# Designing a nanobody against an edge strand and an acidic loop of Gar1

The target is Gar1, a protein of the H/ACA RNA-protein complex, from Sulfolobaceae; the chain shown may be one domain of it. The binder is a nanobody of 115 residues. Both chains are numbered sequentially from their first residue.

Target, Gar1: MTRSRLIELGTYEKKTLKNKYLIKANKNDYVHLNPIGKIIIDEQGKRVAKVIDVIGNINEPYILAYPLTEDEPKTKLYLEITNRESKKRRNRR

Starting binder: QVQLQESGGGLVQAGGSLRLSCAASGSVTNILSRTWYRQAPGKQREWVATMFSSGSTNYASSVEGRFTLSRDNAKNTVYLQMNSLKPEDTAVYYCNLIKNLELYWGQGTQVTVSS

Folding the sequences together gives this model.
Amino acid sequence: MTRSRLIELGTYEKKTLKNKYLIKANKNDYVHLNPIGKIIIDEQGKRVAKVIDVIGNINEPYILAYPLTEDEPKTKLYLEITNRESKKRRNRR
Amino acid sequence: QVQLQESGGGLVQAGGSLRLSCAASGSVTNILSRTWYRQAPGKQREWVATMFSSGSTNYASSVEGRFTLSRDNAKNTVYLQMNSLKPEDTAVYYCNLIKNLELYWGQGTQVTVSS
């Protein structure tokens, strides 16, 4: 809750006919992080979209996302990887 | 690793002023941005204002002209000067910091503006 890791995604490209954001994504390993349902933030830490799907080819991937803001994103975008649980020390017996 | 601590919140009459502080401790190199958000009871978190590492600032339209960001780099602290406060500004104010592809949040400070 007090820290999350960011993966650089890419930049906003356009809004689709069904009012979703299409984001041109960098080629990288974020697919292995199971991005569907995760939050996209901008350089201000603003939650701007939620991932619906990863589409396109391996060399030109795109992220389809549900908008969380009225204004289209203007900065580089990042996938937020939340720490669901910080490591807790558990003494159980 | 970075810890953020907000301070300066409190109770103030409408039309009054408060200055919030967000102090960062730990490793504070390669900062991209430092941002204030607020959340009123029963509402979603609202972006308030951002200062980028360059010193460039952006403000939400609801606070522009009334709130001002500043910083003290020697103390690794960002300030939010809040003037002409309205009851609608009542919220818990959080700061965040983005550096090295990590997003850090503070614990929040309560601001209450009475009529």

All structures and outcomes here come from a structure prediction model, not from measurement.

## The site

The nanobody sits against two neighbouring parts of the target. One is the N-terminal strand, Met1 to Leu6, with target Ile41, Tyr78 and Glu80 in nearby strands. The other is the loop from Asp42 to Lys46, which carries two acidic residues.

In the starting model, the binder's CDR3 runs along the strand. Its Leu101, Leu103 and Trp105 form backbone-to-backbone hydrogen bonds with target Leu6, Ser4 and Thr2. CDR1 and CDR2 cover the loop, mostly at target Glu43 and Gln44. Each step below edits the parent, meaning the best design so far.

## CDR3 on the strand, CDR1 at the loop

Q: Leu103 lies in the binder's CDR3. What does L103I do, keeping the side chain greasy but changing its branching?

A: It ranks worse, so the parent stays. In the parent, binder Leu103 packs against target Leu6 and pairs through its backbone with target Ser4. The model gives no reliable placement for Ile103. Perhaps this spot is sensitive to side-chain shape even when greasiness is kept.

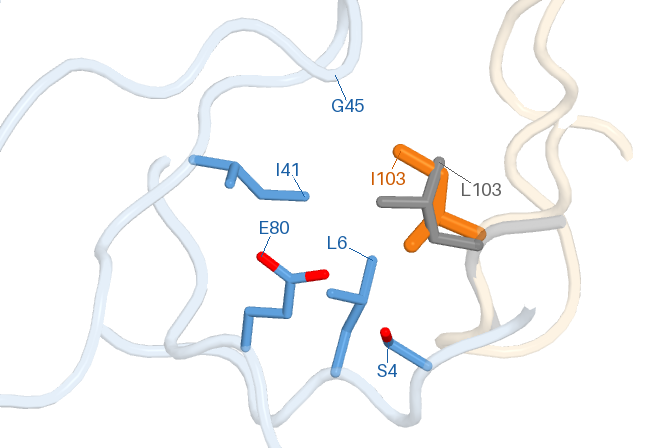
L103I, with the old side chain in gray, the new one in orange and target residues including Ser4 and Leu6 in blue. Here and below, any dashes link polar atoms that lie close in one sampled model; some don't hold up in repeat predictions, and the text doesn't count them.

Q: What if L103E puts a negative charge there, while L32N makes a CDR1 position polar?

A: Predicted affinity falls sharply, and the parent is kept. Binder Leu32 packs on target Glu43, and binder Leu103 on target Leu6; neither replacement is placed with confidence. A charge facing greasy Leu6 is probably unwelcome, though the two edits' shares can't be separated.

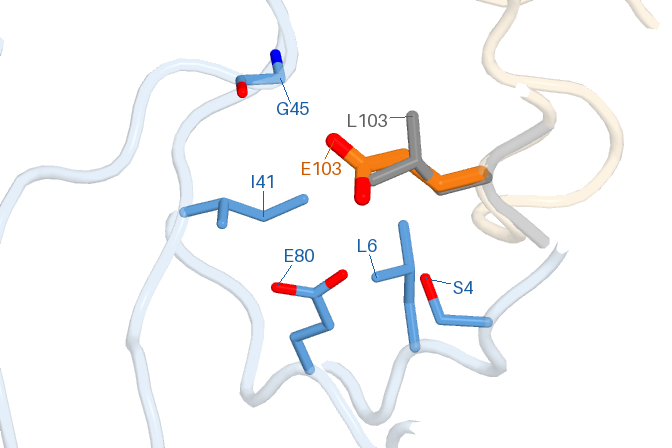
L103E laid onto the earlier design's pose, near target Ser4 and Leu6.

Q: Now L103F brings a large aromatic ring, and L32R a positive charge. How does the pair do?

A: The modelled interface deteriorates badly, and the parent is unchanged. Arg32 might have been expected to attract target Glu43, but no dependable contact appears for it or for Phe103. The ring may simply be too big for the place where Leu103 meets target Leu6; the pair leaves that open.

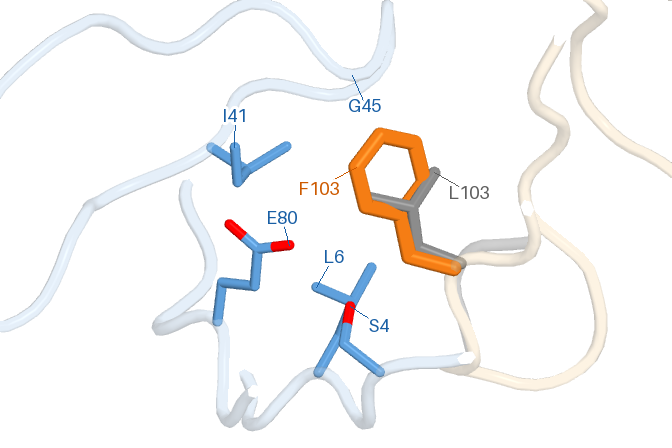
L103F beside target Ser4, Leu6 and Ile41.

## CDR2 over the loop

Q: In CDR2, F52I swaps an aromatic ring for a smaller greasy side chain, and N58F swaps a polar one for a ring. Better or worse?

A: The pair is predicted to be deleterious, and it is dropped. The parent's Phe52 packs on target Glu43 and Gln44, while its Asn58 hydrogen-bonds to Gln44. Neither new side chain settles into a clear position. Phenylalanine can't replace asparagine's side-chain hydrogen bond, which may account for part of the loss.

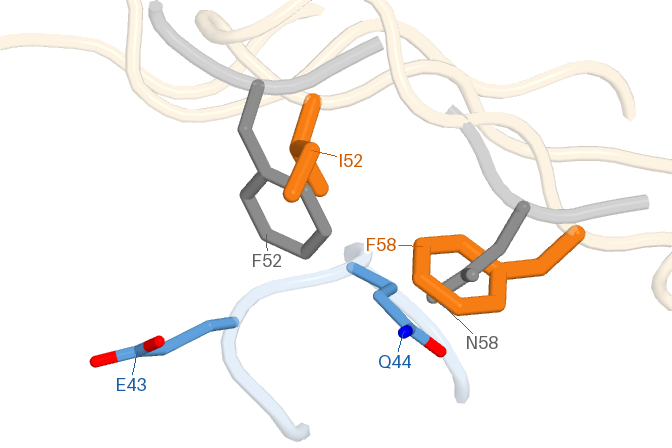
F52I and N58F beside target Glu43 and Gln44.

## CDR1 and CDR3 together

Q: L32Y adds an aromatic ring in CDR1, and L101G strips a CDR3 residue of its side chain. What follows?

A: This design ranks far worse, so the parent carries on. Binder Leu101 packs on target Leu6 and Tyr78 as well as pairing with Leu6 through its backbone. Glycine has no side chain to pack, a likely cost, but L32Y came along too and the new contacts are unresolved.

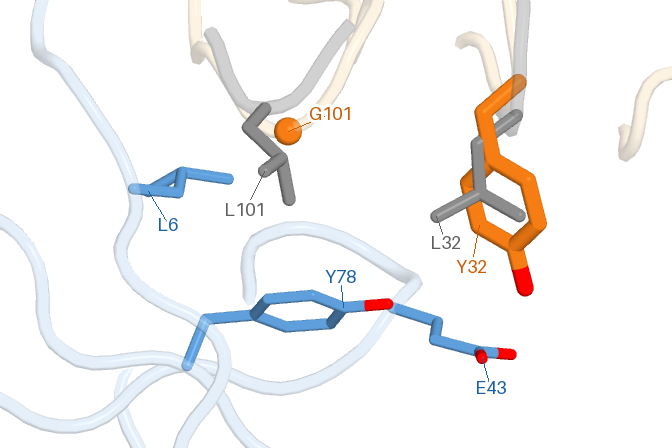
L101G and L32Y laid onto the earlier design's pose, near target Leu6, Glu43 and Tyr78.

Q: Near the end of CDR3, Y104V trades a large aromatic side chain for a small greasy one. Does the strand tolerate it?

A: Predicted affinity rises, and Y104V joins the parent. Tyr104 packed on target Arg3; Val104 packs on both Met1 and Arg3. Elsewhere, binder Gln1 now packs on target Arg3, and the backbone of binder Val2 hydrogen-bonds to it. The smaller side chain may leave room for the binder's N-terminus to come in.

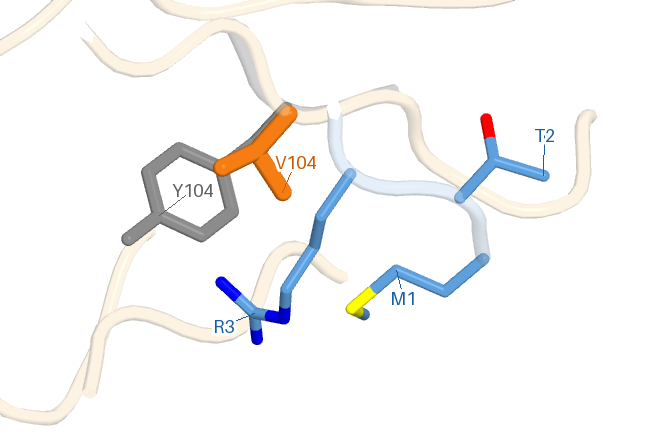
Y104V beside target Met1, Thr2 and Arg3.

Q: With that parent, what do I98T and L103H do, both making CDR3 more polar?

A: They are predicted to be strongly deleterious together, and neither is kept. Binder Ile98 packs on target Leu6 and Glu43, and binder Leu103 also rests on Leu6. The replacements have no trustworthy pose. Less greasy surface against Leu6 is a plausible cause, with the blame undivided.

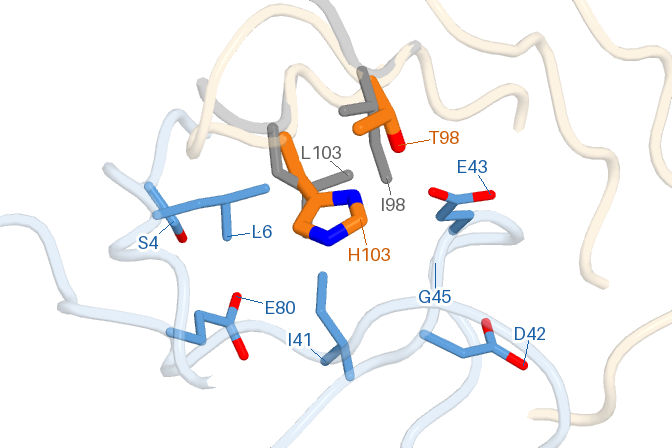
L103H and I98T laid onto the earlier design's pose, near target Leu6, Ile41 and Glu43.

Q: I98V is a gentler edit, making the side chain only slightly smaller. Is it enough to matter?

A: Yes: the design ranks worse, and Ile98 remains. Val98 still packs on target Glu43 but no longer on Leu6. Contacts at the loop go as well: binder Trp47 on Lys46, binder Phe52 on Glu43, and binder Asn58's hydrogen bond to Gln44. Valine is probably a little too short to reach Leu6.

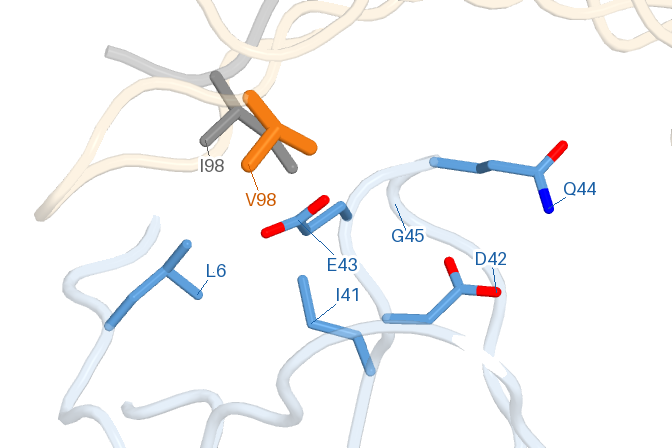
I98V beside target Leu6, Glu43 and Gln44.

Q: What of I98N with L101T, two polar replacements at greasy CDR3 positions?

A: Predicted affinity is much lower, and the parent stands. The old pair share target Leu6, with Ile98 also touching Glu43 and Leu101 touching Tyr78. No firm contacts can be read for Asn98 or Thr101. Polar side chains probably suit this greasy patch poorly, though either edit could dominate.

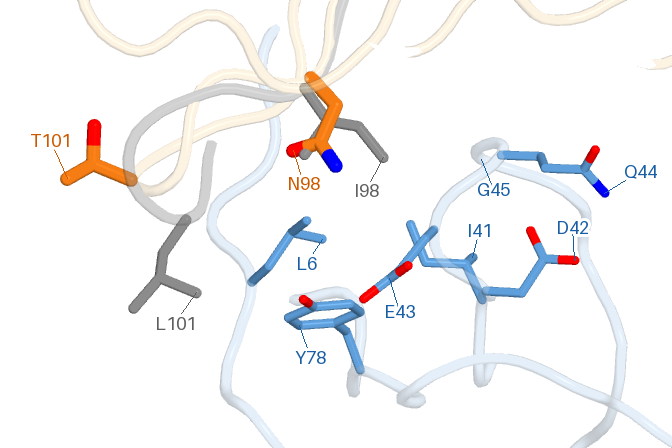
I98N and L101T laid onto the earlier design's pose, near target Leu6, Glu43 and Tyr78.

## CDR2 once more

Q: F52L and N58L place leucine at both CDR2 positions. How does that compare with the parent?

A: It ranks worse and goes no further. Leu52 packs on target Gln44 but loses Glu43, and Leu58 packs on Gln44 where Asn58 had hydrogen-bonded to it. Greasy contact seems a poor exchange for a hydrogen bond to a polar residue, but the step doesn't isolate N58L.

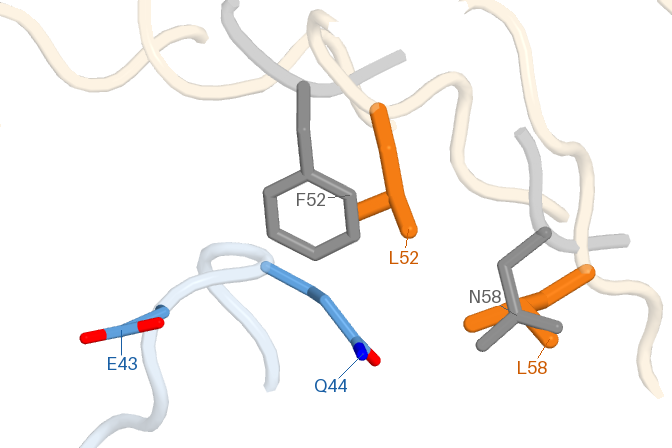
F52L and N58L beside target Glu43 and Gln44.

## The far end of CDR3, with CDR1

Q: E102F removes a negative charge from CDR3 and installs an aromatic ring. What happens?

A: Predicted affinity falls, so Glu102 stays. The parent's Glu102 forms a salt bridge with target Arg3; Phe102 packs on target Arg5 instead. Losing the attraction between opposite charges is the likely reason.

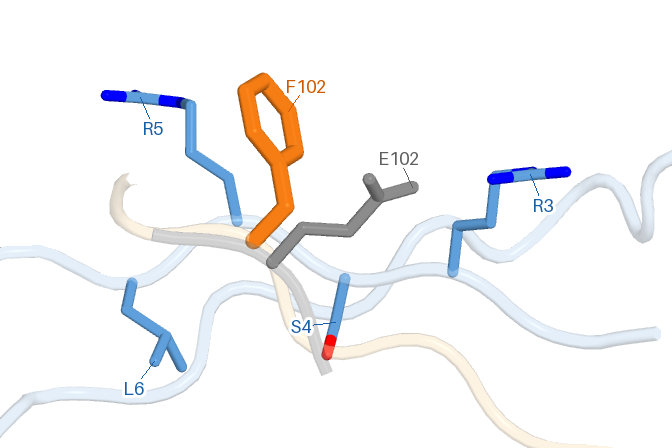
E102F beside target Arg3, Ser4 and Arg5.

Q: V104Y restores the starting tyrosine, and L32Y puts another in CDR1. Where does this land?

A: Far below the parent in the ranking, and both edits are discarded. Val104 packs on target Met1 and Arg3, and Leu32 on target Glu43; neither tyrosine is modelled with confidence. V104Y undoes an edit that helped on its own, so it probably contributes, but L32Y's share is unknown.

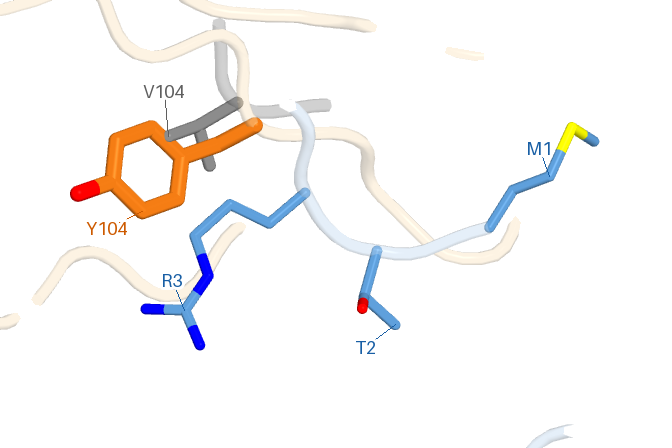
V104Y beside target Met1, Thr2 and Arg3.

Q: And V104Y combined with L101G?

A: The modelled interface again deteriorates greatly, leaving the parent as it was. Leu101's packing on target Leu6 and Tyr78 is at stake, as is Val104's on Met1 and Arg3, and the new pose is unclear. Glycine's missing side chain offers a simple partial explanation.

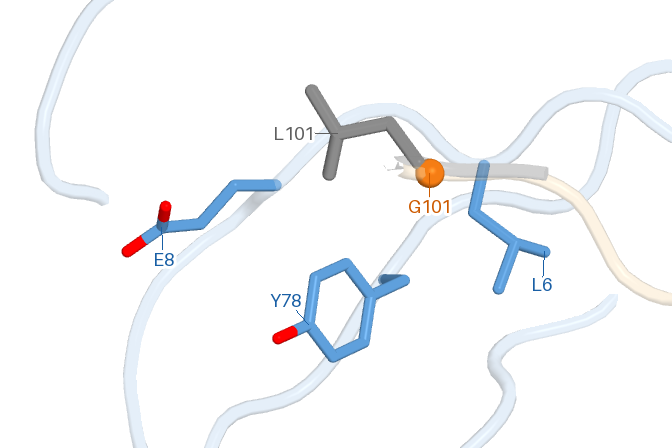
L101G beside target Leu6, Glu8 and Tyr78.

## CDR1 against the loop

Q: L32N makes one CDR1 position polar, and T35D makes another negative. Does the loop accept them?

A: The pair is predicted to be highly deleterious and is not carried forward. Binder Leu32 packs on target Glu43, and Thr35's side chain hydrogen-bonds to the backbone of target Gln44. Neither new residue has a settled position. A negative charge near the acidic loop may be repelled, though L32N could matter as much.

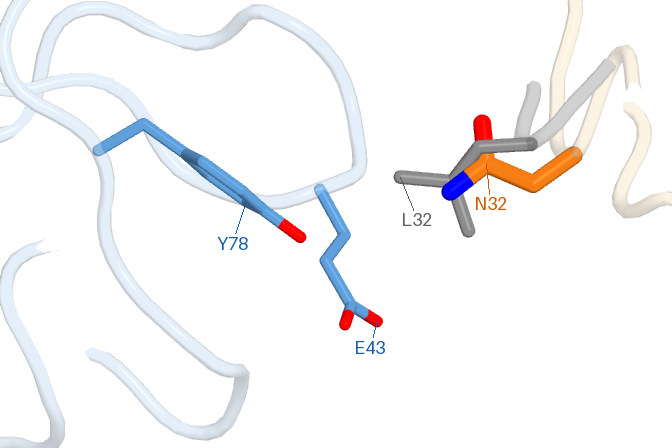
L32N laid onto the earlier design's pose, near target Glu43 and Tyr78.

Q: R34M replaces a charged side chain with a greasy one, and T35S trims a hydroxyl-bearing side chain. What is the result?

A: This version ranks better and becomes the parent. Ser35 keeps the side-chain hydrogen bond to the backbone of target Gln44, while position 34 has no lasting target contact before or after. The contacts therefore don't explain the gain, and neither edit can claim it.

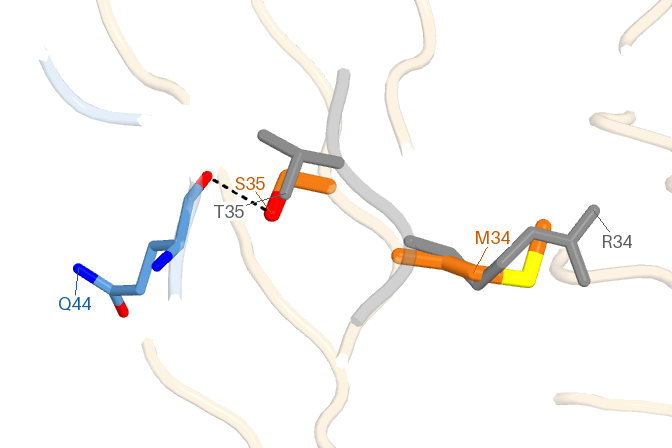
T35S and R34M beside target Gln44.

## The start of CDR3

Q: N96Q lengthens a polar side chain, and K99R keeps a positive charge in a different shape. Do they change anything?

A: The modelled interface improves, and both edits are kept. Position 96 only grazes target Gln44 and Gly45 in either form, and position 99 makes no steady contact. Elsewhere, binder Leu32 gains packing on target Tyr78, while binder Ile98 loses its packing on Glu43. That mixed exchange doesn't clearly account for the gain.

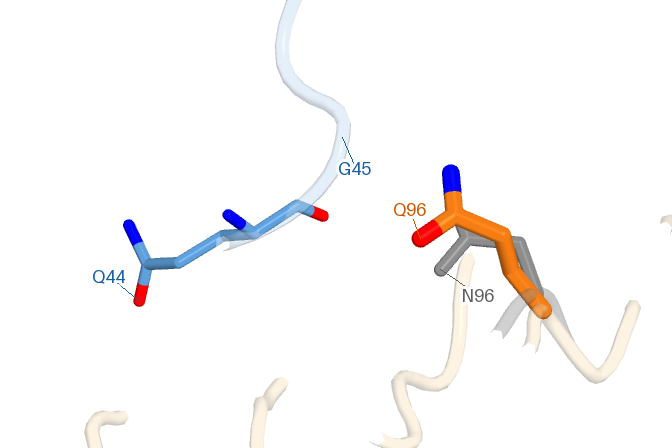
N96Q beside target Gln44 and Gly45.

## The finished binder

The last parent is the best design overall and is predicted to bind far better than the start. It carries Y104V, R34M, T35S, N96Q and K99R.

Final binder: QVQLQESGGGLVQAGGSLRLSCAASGSVTNILSMSWYRQAPGKQREWVATMFSSGSTNYASSVEGRFTLSRDNAKNTVYLQMNSLKPEDTAVYYCQLIRNLELVWGQGTQVTVSS

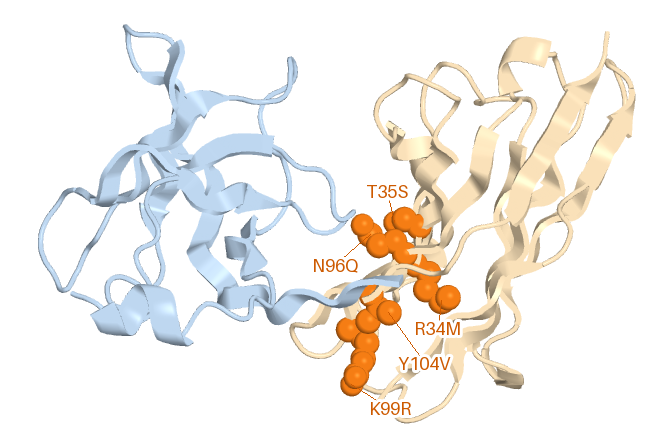
The whole final complex, with the target in pale blue, the binder in pale orange and the side chains that differ from the start as orange spheres.

## What this target wants from a binder

Along the target's N-terminal strand, the predictions favor leucine at binder positions 101 and 103, where backbone pairing joins greasy packing on Leu6. At 103 even isoleucine ranks worse on its own; glutamate, phenylalanine and histidine also fail, but in pairs. At 101, glycine and threonine were tried only alongside other edits. Isoleucine is favored at 98, where valine alone costs predicted affinity.

Arg3 favors a negative partner, Glu102, and a small greasy neighbor, Val104, rather than tyrosine.

At the acidic loop, the models keep Leu32, Phe52 and Asn58. Every alternative tried there ranks worse, always in company, so the evidence for each is suggestive. Position 35 appears to want a small hydroxyl side chain that can reach the backbone of Gln44; aspartate is best avoided, with the same caution. Binder Ser33, Tyr37, Trp47 and Thr50 also touch the loop, but no step tests them.

Finally, R34M, N96Q and K99R belong to predicted improvements despite little or no direct contact. They are worth keeping with their partners, without assuming which one helps.